# Side-chain swaps in a minibinder against a Thamnocephalis sphaerospora protein

The surface this binder covers is built mostly of strands and loops, with aromatic and aliphatic side chains lying beside several acidic ones. It belongs to the Ser-Thr-rich glycosyl-phosphatidyl-inositol-anchored membrane family-domain-containing protein of Thamnocephalis sphaerospora.

Target sequence: MKVDIVKHFVSMRHASLLFAFLALFFTQLASAQSGCGNILSVTAPSSVTTGSNEVVWNVPQDKQSSYFVFDVEIWSSSSGGGQPAVDTKIATIGQTRTGQNGNGNNGVYRLTGNVPSIQVAPQTSYFIAVYGREYINGPAHTSLHPWDQIYYGIKSVSVN

Starting binder, 64 residues: MRKIALTKEQIKSMSQAERFALRKFQRDYGAELKVVEEIPEDAELVAKIPKPNGEKIKIKELPE

Folding the sequences together gives this model.
Amino acid sequence: MKVDIVKHFVSMRHASLLFAFLALFFTQLASAQSGCGNILSVTAPSSVTTGSNEVVWNVPQDKQSSYFVFDVEIWSSSSGGGQPAVDTKIATIGQTRTGQNGNGNNGVYRLTGNVPSIQVAPQTSYFIAVYGREYINGPAHTSLHPWDQIYYGIKSVSVN
Amino acid sequence: MRKIALTKEQIKSMSQAERFALRKFQRDYGAELKVVEEIPEDAELVAKIPKPNGEKIKIKELPE
């Protein structure tokens, strides 16, 4: 089953080109395939509860010696039938980096953080998003640089 | 507000995950997205989003 990238760009006809990207369809099946553009593999959790939740992800094999800083967030994605999905950030779960708390050993990263109470809504899916910046010149690199690479992975979760 | 540019073709080629990376970058960098037919030669590369196939989406900033 393919994720239907529905837009879709219908919102652009409302005279805002920037709005079109935000209103771009973002549909996701609960069991979204790993090949849906994820470059990070987010493997846990499968569900979240209010309070403490652990998120687990891996970097690509050829990047296991690279140095990263990651942000971990929880998002909702809701659609109104034929409209492009609307994605809303619910919360930042946390941040970690290579070497912090043993993270990056064999390319594996873990973060435990707080998930707020979520009122489950109709036609809404929830997902964990991991966003990473690779430090091109090692950990001493502290500012955004044109050679920095932005890594991303998402995982659908159920809300309990 | 800073302005970054992508073409319609680049946007159409982006997966769901890549679109989230772009949105996260826009938020952190403080940039609005301009959809253009052609990226100006003087636009400055400010970030890349790697694709699983080895290609990279180059995010360029429009001059003020």

All structures and binding outcomes here are computed, with no experiment behind them.

At the start, the binder's second helix lies across target W75, Y131, Y152 and I154, offering positive charges to target D71, E73 and D87. Its third strand makes backbone hydrogen bonds with target D148 and I150. Each step modifies the current lead, the best design so far. Residues are the binder's unless labelled as the target's.

## Step 1: Q to T at position 16, D to Y at position 28

The predicted outcome of these swaps for target engagement is essentially no change. On the second helix, T16 touches target I154 as glutamine does. Y28 replaces a negative charge near target D71 and hydrogen-bonds to target R133. That looks favorable, but the pose shifts without a net benefit, and the starting design remains the current lead.

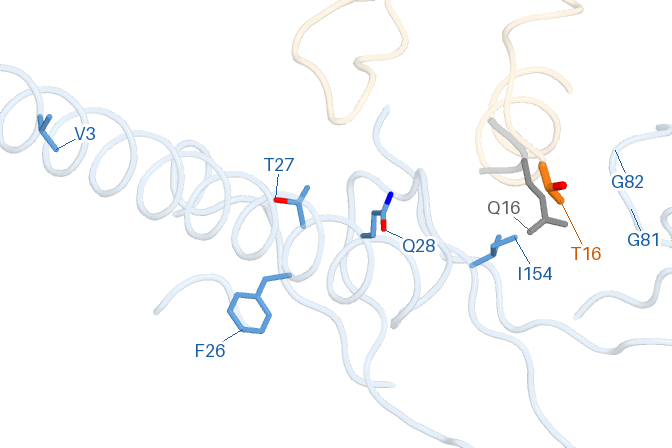
Q to T at position 16 with target I154 and F26, showing the old side chain in gray, the new in orange and target residues in blue. The close-ups each come from a single predicted structure, whose polar contacts are dashed; a bond that most other predictions lack is treated as absent in the text.

## Step 2: Q to M at position 26, P to V at position 50

Relative to the current lead, this pair makes the predicted interaction far stronger. Helix position 26 has no lasting target contact either way. On the third strand, V50 keeps proline's contacts with target Q149 and Y151, reaches target I39 and adds a backbone hydrogen bond to target I150. Valine supplies the backbone NH that proline lacks, a plausible explanation, though the swap is not tested alone. Both swaps carry forward.

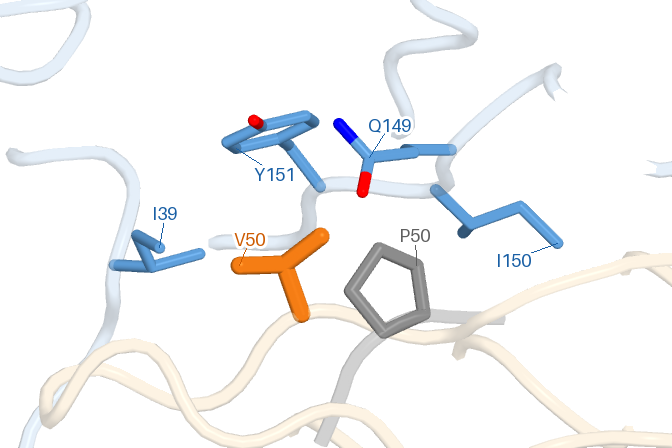
P to V at position 50, with target I39, Q149, I150 and Y151.

## Step 3: M to S at position 26, E to I at position 38

The computed call on these swaps is no real difference. Neither helix position 26 nor loop position 38 steadily meets the target, before or after. Elsewhere, F20 gains target I154 while R23 loses its salt bridge to target D87. Neither swap is kept.

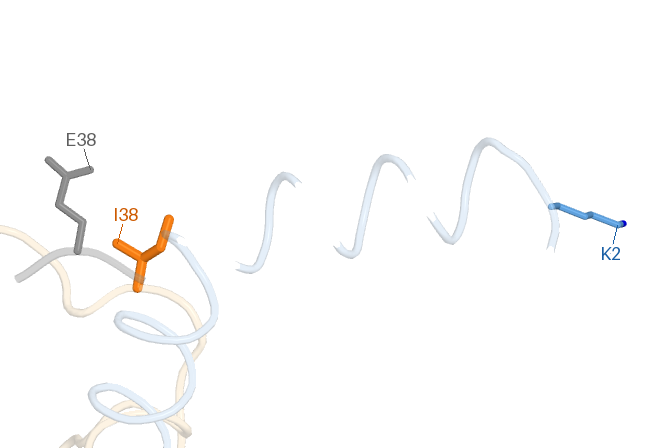
E to I at position 38, with target K2.

## Step 4: F to Y at position 25

For modelled engagement, the outcome of this swap is a loss. From the second helix, F25 rests against target L144 and I150, whereas tyrosine keeps only the latter. Its hydroxyl may suit this nonpolar patch poorly. Phenylalanine stays.

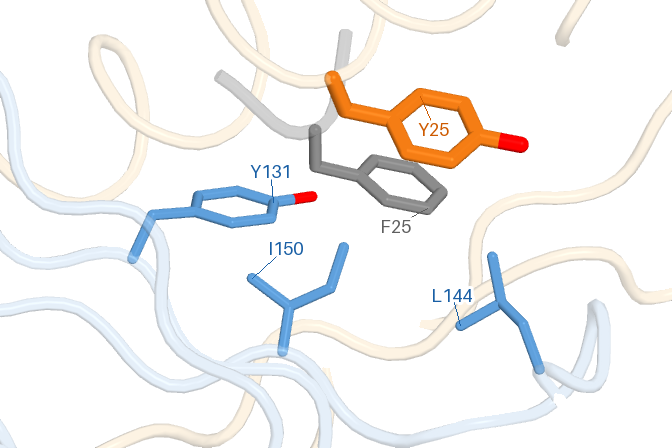
F to Y at position 25, with target Y131, L144 and I150.

## Step 5: E to D at position 37

Against the current lead, this swap leaves the predicted interaction about as strong. Neither acid holds a target contact from this loop. The pose shifts and R27 loses its salt bridge to target E73, at no evident net cost. The lead is unchanged.

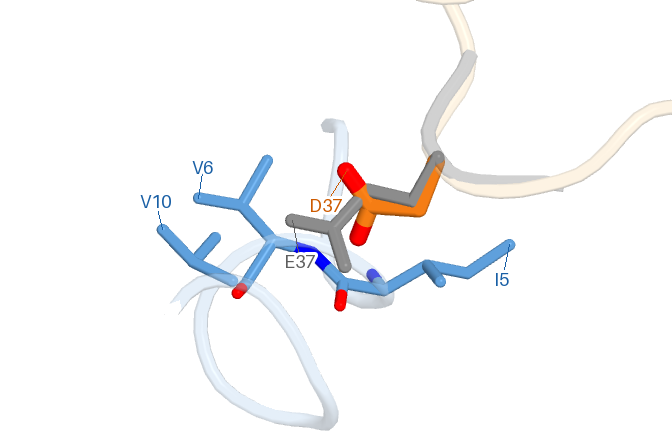
E to D at position 37, with target I5, V6 and V10 and the old binder overlaid on the new pose.

## Step 6: K to L at position 51

Here the computed call is worse. On the third strand, lysine grazes target I39, and leucine only brushes target I39 and Y152. The pose shifts, with F20 gaining target I154 and L45 losing target P146. These contacts do not clearly explain the decline. Lysine stays.

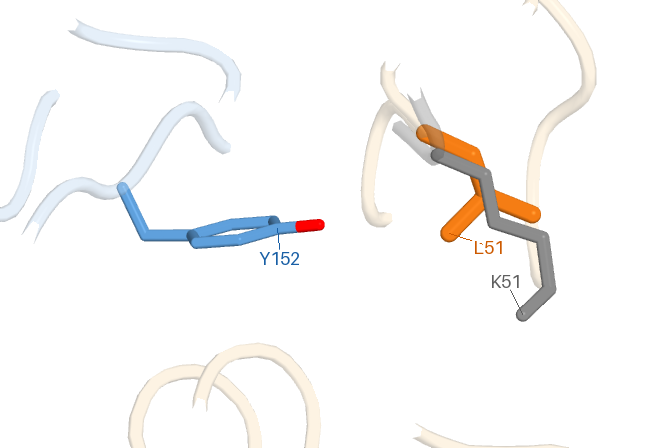
K to L at position 51, with target Y152 and the old binder overlaid on the new pose.

## Step 7: A to F at position 17

The predicted result of this swap is a loss of engagement. On the second helix, alanine touches target Y152, and phenylalanine also reaches target G37 and I154. F20 again gains target I154 and L45 loses target P146. The ring may disturb how the binder sits despite its extra contacts, and it is dropped.

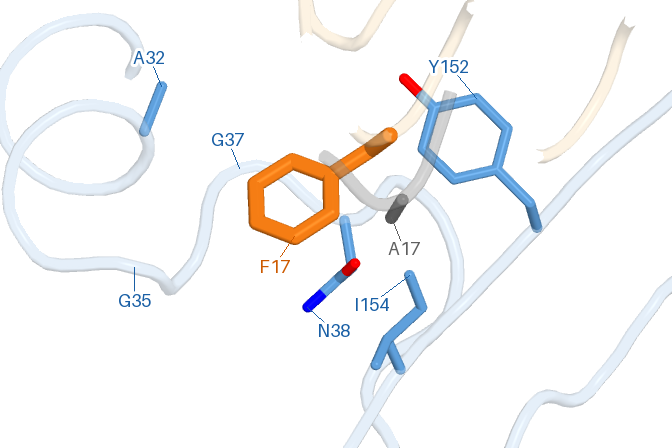
A to F at position 17, with target G37, N38, Y152 and I154.

## Step 8: F to A at position 20, P to Y at position 52

Compared with the current lead, these swaps weaken the modelled interaction. On the helix, F20 meets target D87, F127 and Y152, while alanine retains only the last. Loop position 52 lies against target G37 and N38 either way, and the pose shifts. Lost aromatic packing is a likely cause, but the two effects cannot be separated. Both swaps are discarded.

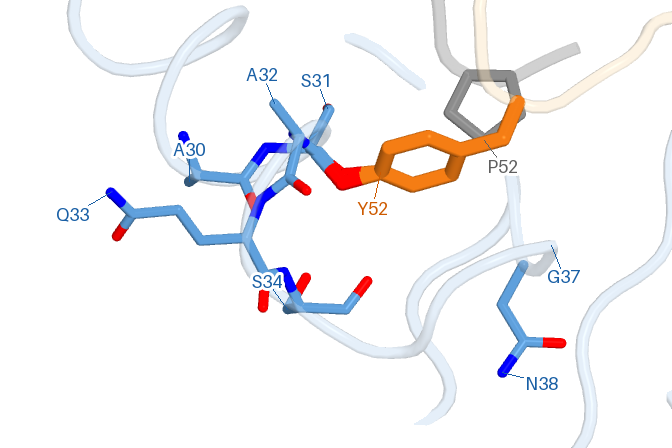
P to Y at position 52, with target Q33, G37 and N38.

## Step 9: R to K at position 23

The computed call for this swap is better. Arginine on the helix lies against target W75 and forms a salt bridge with target D87. Lysine touches both and hydrogen-bonds to the aspartate's backbone. In the shifted pose R19 takes over the salt bridge, Q16 gains target F127 and F20 gains target I154, though A17 loses target Y152. The shorter side chain may let the helix settle more closely. K23 joins the lead.

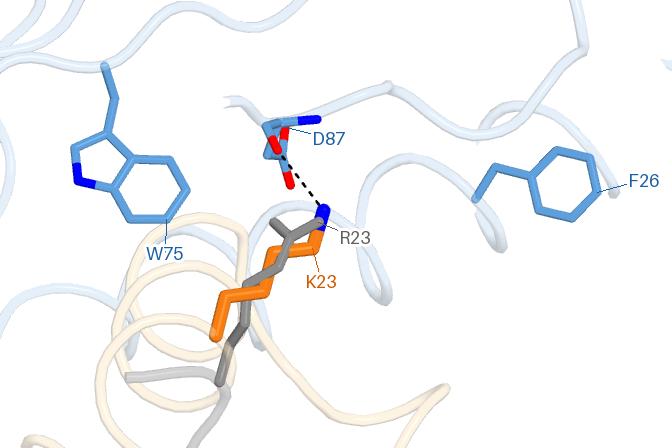
R to K at position 23, with target F26, W75 and D87.

## Step 10: A to S at position 21, R to A at position 27

The outcome of this pair is a large loss in predicted engagement. S21 keeps alanine's contacts with target Y131 and Y152 but brings a hydroxyl to those rings. A27 gives up arginine's salt bridge to target E73, along with its awkward closeness to the positive target K89. R19 also loses its salt bridge. Either helix swap could be responsible, and neither is kept.

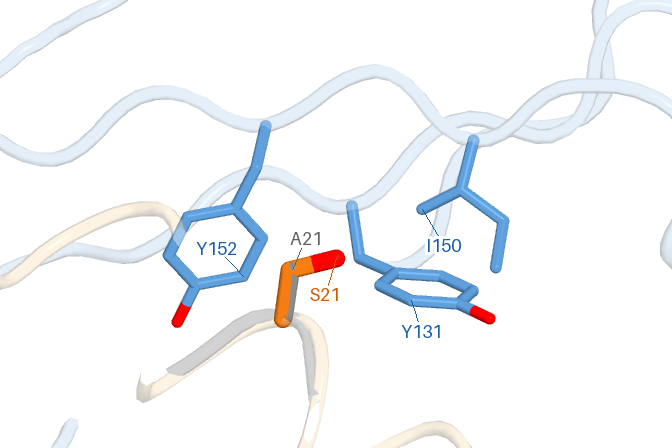
A to S at position 21, with target Y131, I150 and Y152 and the old binder overlaid on the new pose.

## Step 11: S to L at position 15, A to Y at position 17

Relative to the current lead, these swaps make the expected interaction far weaker. Loop position 15 trades a faint touch on target G37 for contact with target Q33. Position 17 spreads from target I154 onto target G37, N38 and Y152 as well, while Q16, R19 and P52 lose contacts. Crowding at 17 would fit step 7, although L15 may contribute. The lead stands.

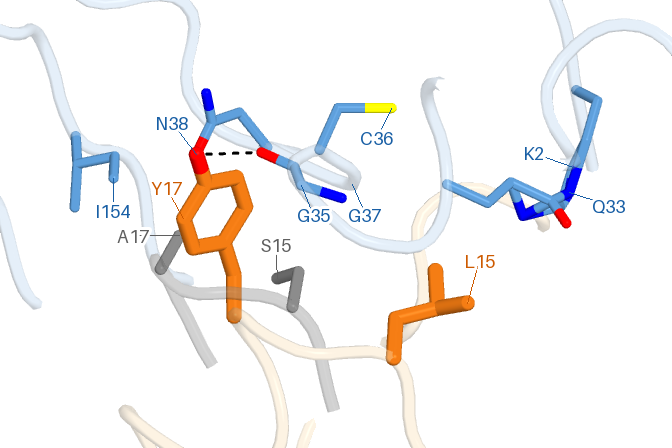
A to Y at position 17 and S to L at position 15, with target Q33, G37, N38 and I154.

## Step 12: F to R at position 20

The computed call on this swap is worse. F20 now spans target W75, D87, F127, Y152 and I154. Arginine forms a salt bridge with target D87 but loses target W75 and I154, suggesting that a charge pair cannot replace broad nonpolar packing here. F20 stays.

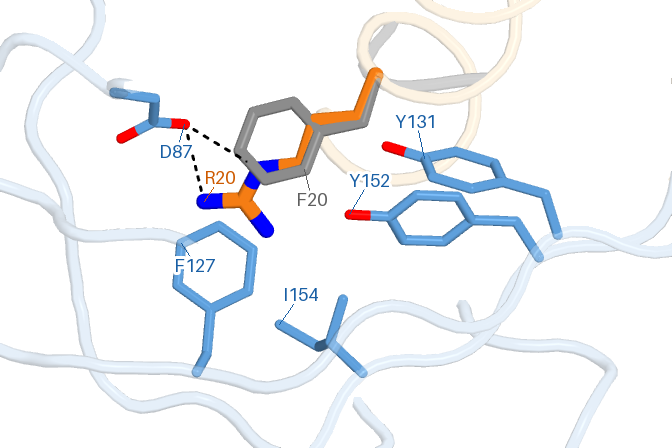
F to R at position 20, with target D87, F127, Y152 and I154 and the old binder overlaid on the new pose.

## Step 13: K to V at position 48

For predicted engagement, this swap is an improvement. Valine preserves lysine's backbone hydrogen bonds to target D148 and I150 and adds contact with target W147 and Q149. Nearby, V46 gains a backbone bond to target D148, which A47 now touches too. Valine's preference for strands may steady the pairing. V48 carries forward.

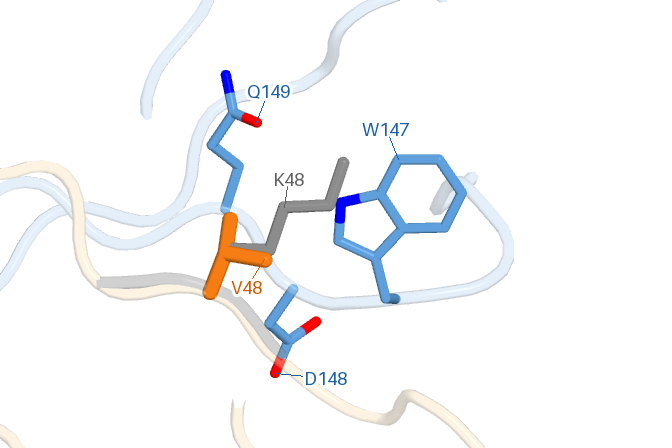
K to V at position 48, with target W147, D148 and Q149.

## Step 14: Q to R at position 16

Against the current lead, this swap makes the modelled interaction weaker. Both residues hydrogen-bond to target S77, but arginine exchanges contact with target F127 and I154 for a salt bridge to target D87. V48 also loses target Q149. Again, packing seems worth more than the added charge pair, and Q16 stays.

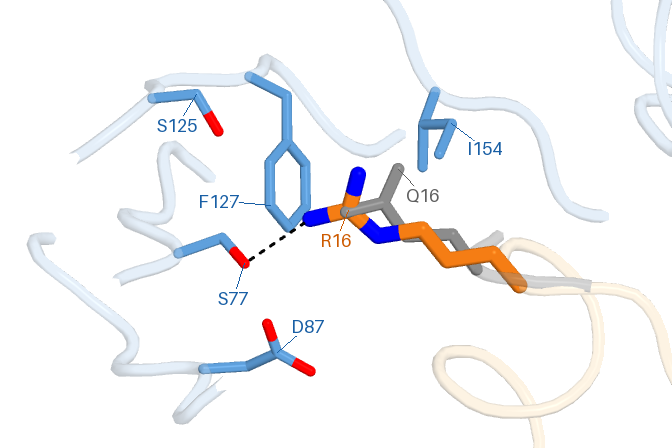
Q to R at position 16, with target S77, D87, F127 and I154.

## Step 15: Q to P at position 16, F to W at position 20

For this pair, the computed call is worse. Proline loses glutamine's contacts with target S77, F127 and I154. Tryptophan reaches target A129 and Y131 but leaves target D87 and Y152. As the pose shifts, V46 and A47 release target D148. Either the lost hydrogen-bonding side chain or the larger ring could matter, and both swaps are dropped.

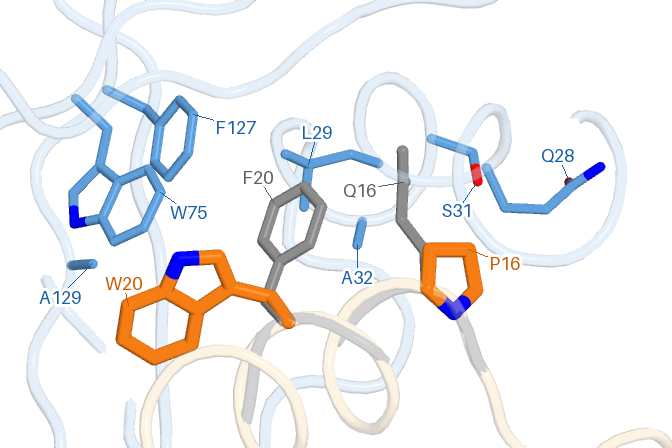
F to W at position 20 and Q to P at position 16, with target W75, F127 and A129 and the old binder overlaid on the new pose.

## Step 16: A to L at position 47

The predicted outcome of this swap is a large loss. Alanine on the third strand touches target D148, whereas leucine meets target I150 in a different binder pose. The larger side chain probably does not fit the existing arrangement. A47 stays.

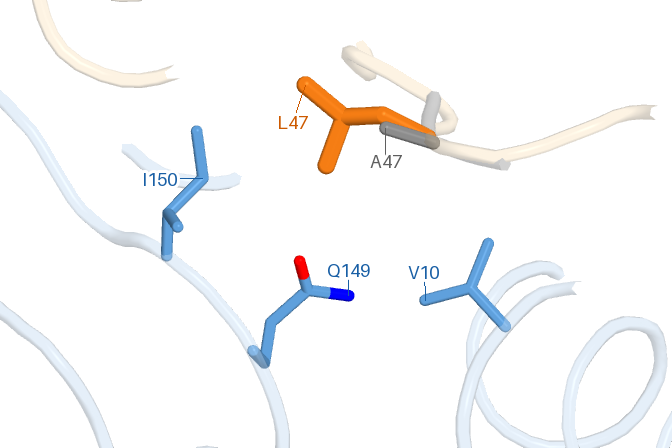
A to L at position 47, with target V10, Q149 and I150 and the old binder overlaid on the new pose.

## Step 17: A to S at position 17, R to V at position 19

Compared with the current lead, these swaps make the predicted interaction far weaker. S17 keeps target Y152 and hydrogen-bonds to target N38 but loses target I154. V19 forfeits the salt bridge to target D87, and the pose shifts. Added size at 17, the lost charge or valine's poor fit to helices could each contribute. Neither swap is kept.

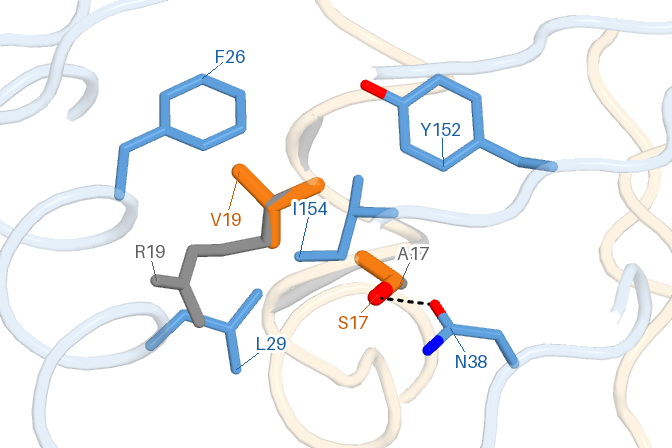
A to S at position 17 and R to V at position 19, with target F26, N38, Y152 and I154 and the old binder overlaid on the new pose.

## Step 18: A to G at position 17

The computed call here is better. Alanine presses against target Y152 and I154, which glycine merely skims. The pose shifts, and hydrogen bonds form from Q16 to target D87 and from E18 to target Y152. Meanwhile F20 leaves target D87, and V46 and A47 leave target D148. Removing the methyl may give the helix room to reseat, consistent with the setbacks in every design with a larger residue here. G17 is kept.

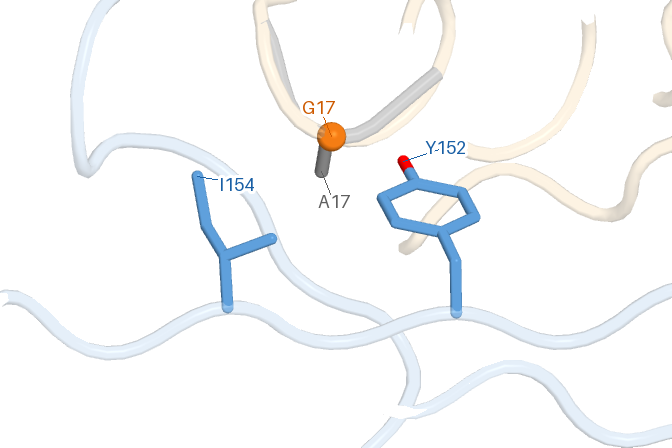
A to G at position 17, with target Y152 and I154 and the old binder overlaid on the new pose.

## The resulting design

The best design overall comes from step 18 and carries G17, K23, M26, V48 and V50. Its interface is modelled with confidence and is predicted to be far better than the starting one.

Final sequence: MRKIALTKEQIKSMSQGERFALKKFMRDYGAELKVVEEIPEDAELVAVIVKPNGEKIKIKELPE

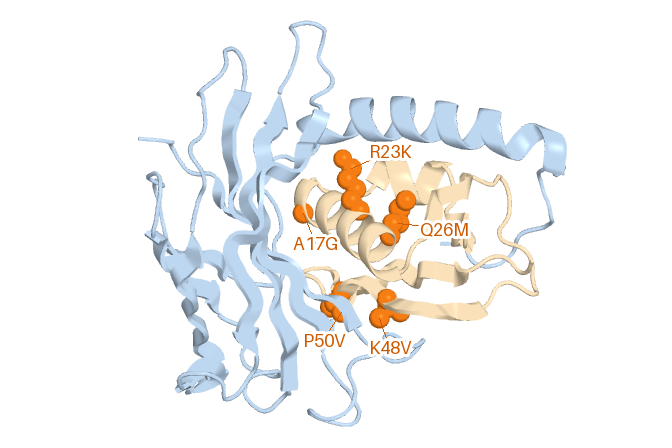
The whole final complex, with the target pale blue, the binder pale orange and side chains that differ from the start as orange spheres.

## What this target wants from a binder

On the binder's third strand, the predictions favor backbone pairing with target I150, with valine at 48 and, less certainly, at 50. They prefer a small alanine at 47 and, for unclear reasons, lysine over leucine at 51.

On the second helix, they favor phenylalanine at 20 among target W75, Y131 and Y152, and at 25 against target I150. Glycine does best at 17, glutamine at 16 combines packing with hydrogen bonding, and lysine at 23 suits target W75 and the backbone of target D87. The best design also retains A21 against the target's tyrosines, K24 paired with target D71 and R27 with target E73, though none is tested alone.

The predictions argue against bulk at 17 or 47, a hydroxyl on the ring at 25, and trading packing at 16 or 20 for a salt bridge. They favor side chains that let helix and strand sit well together, even when a larger residue would touch more of the target.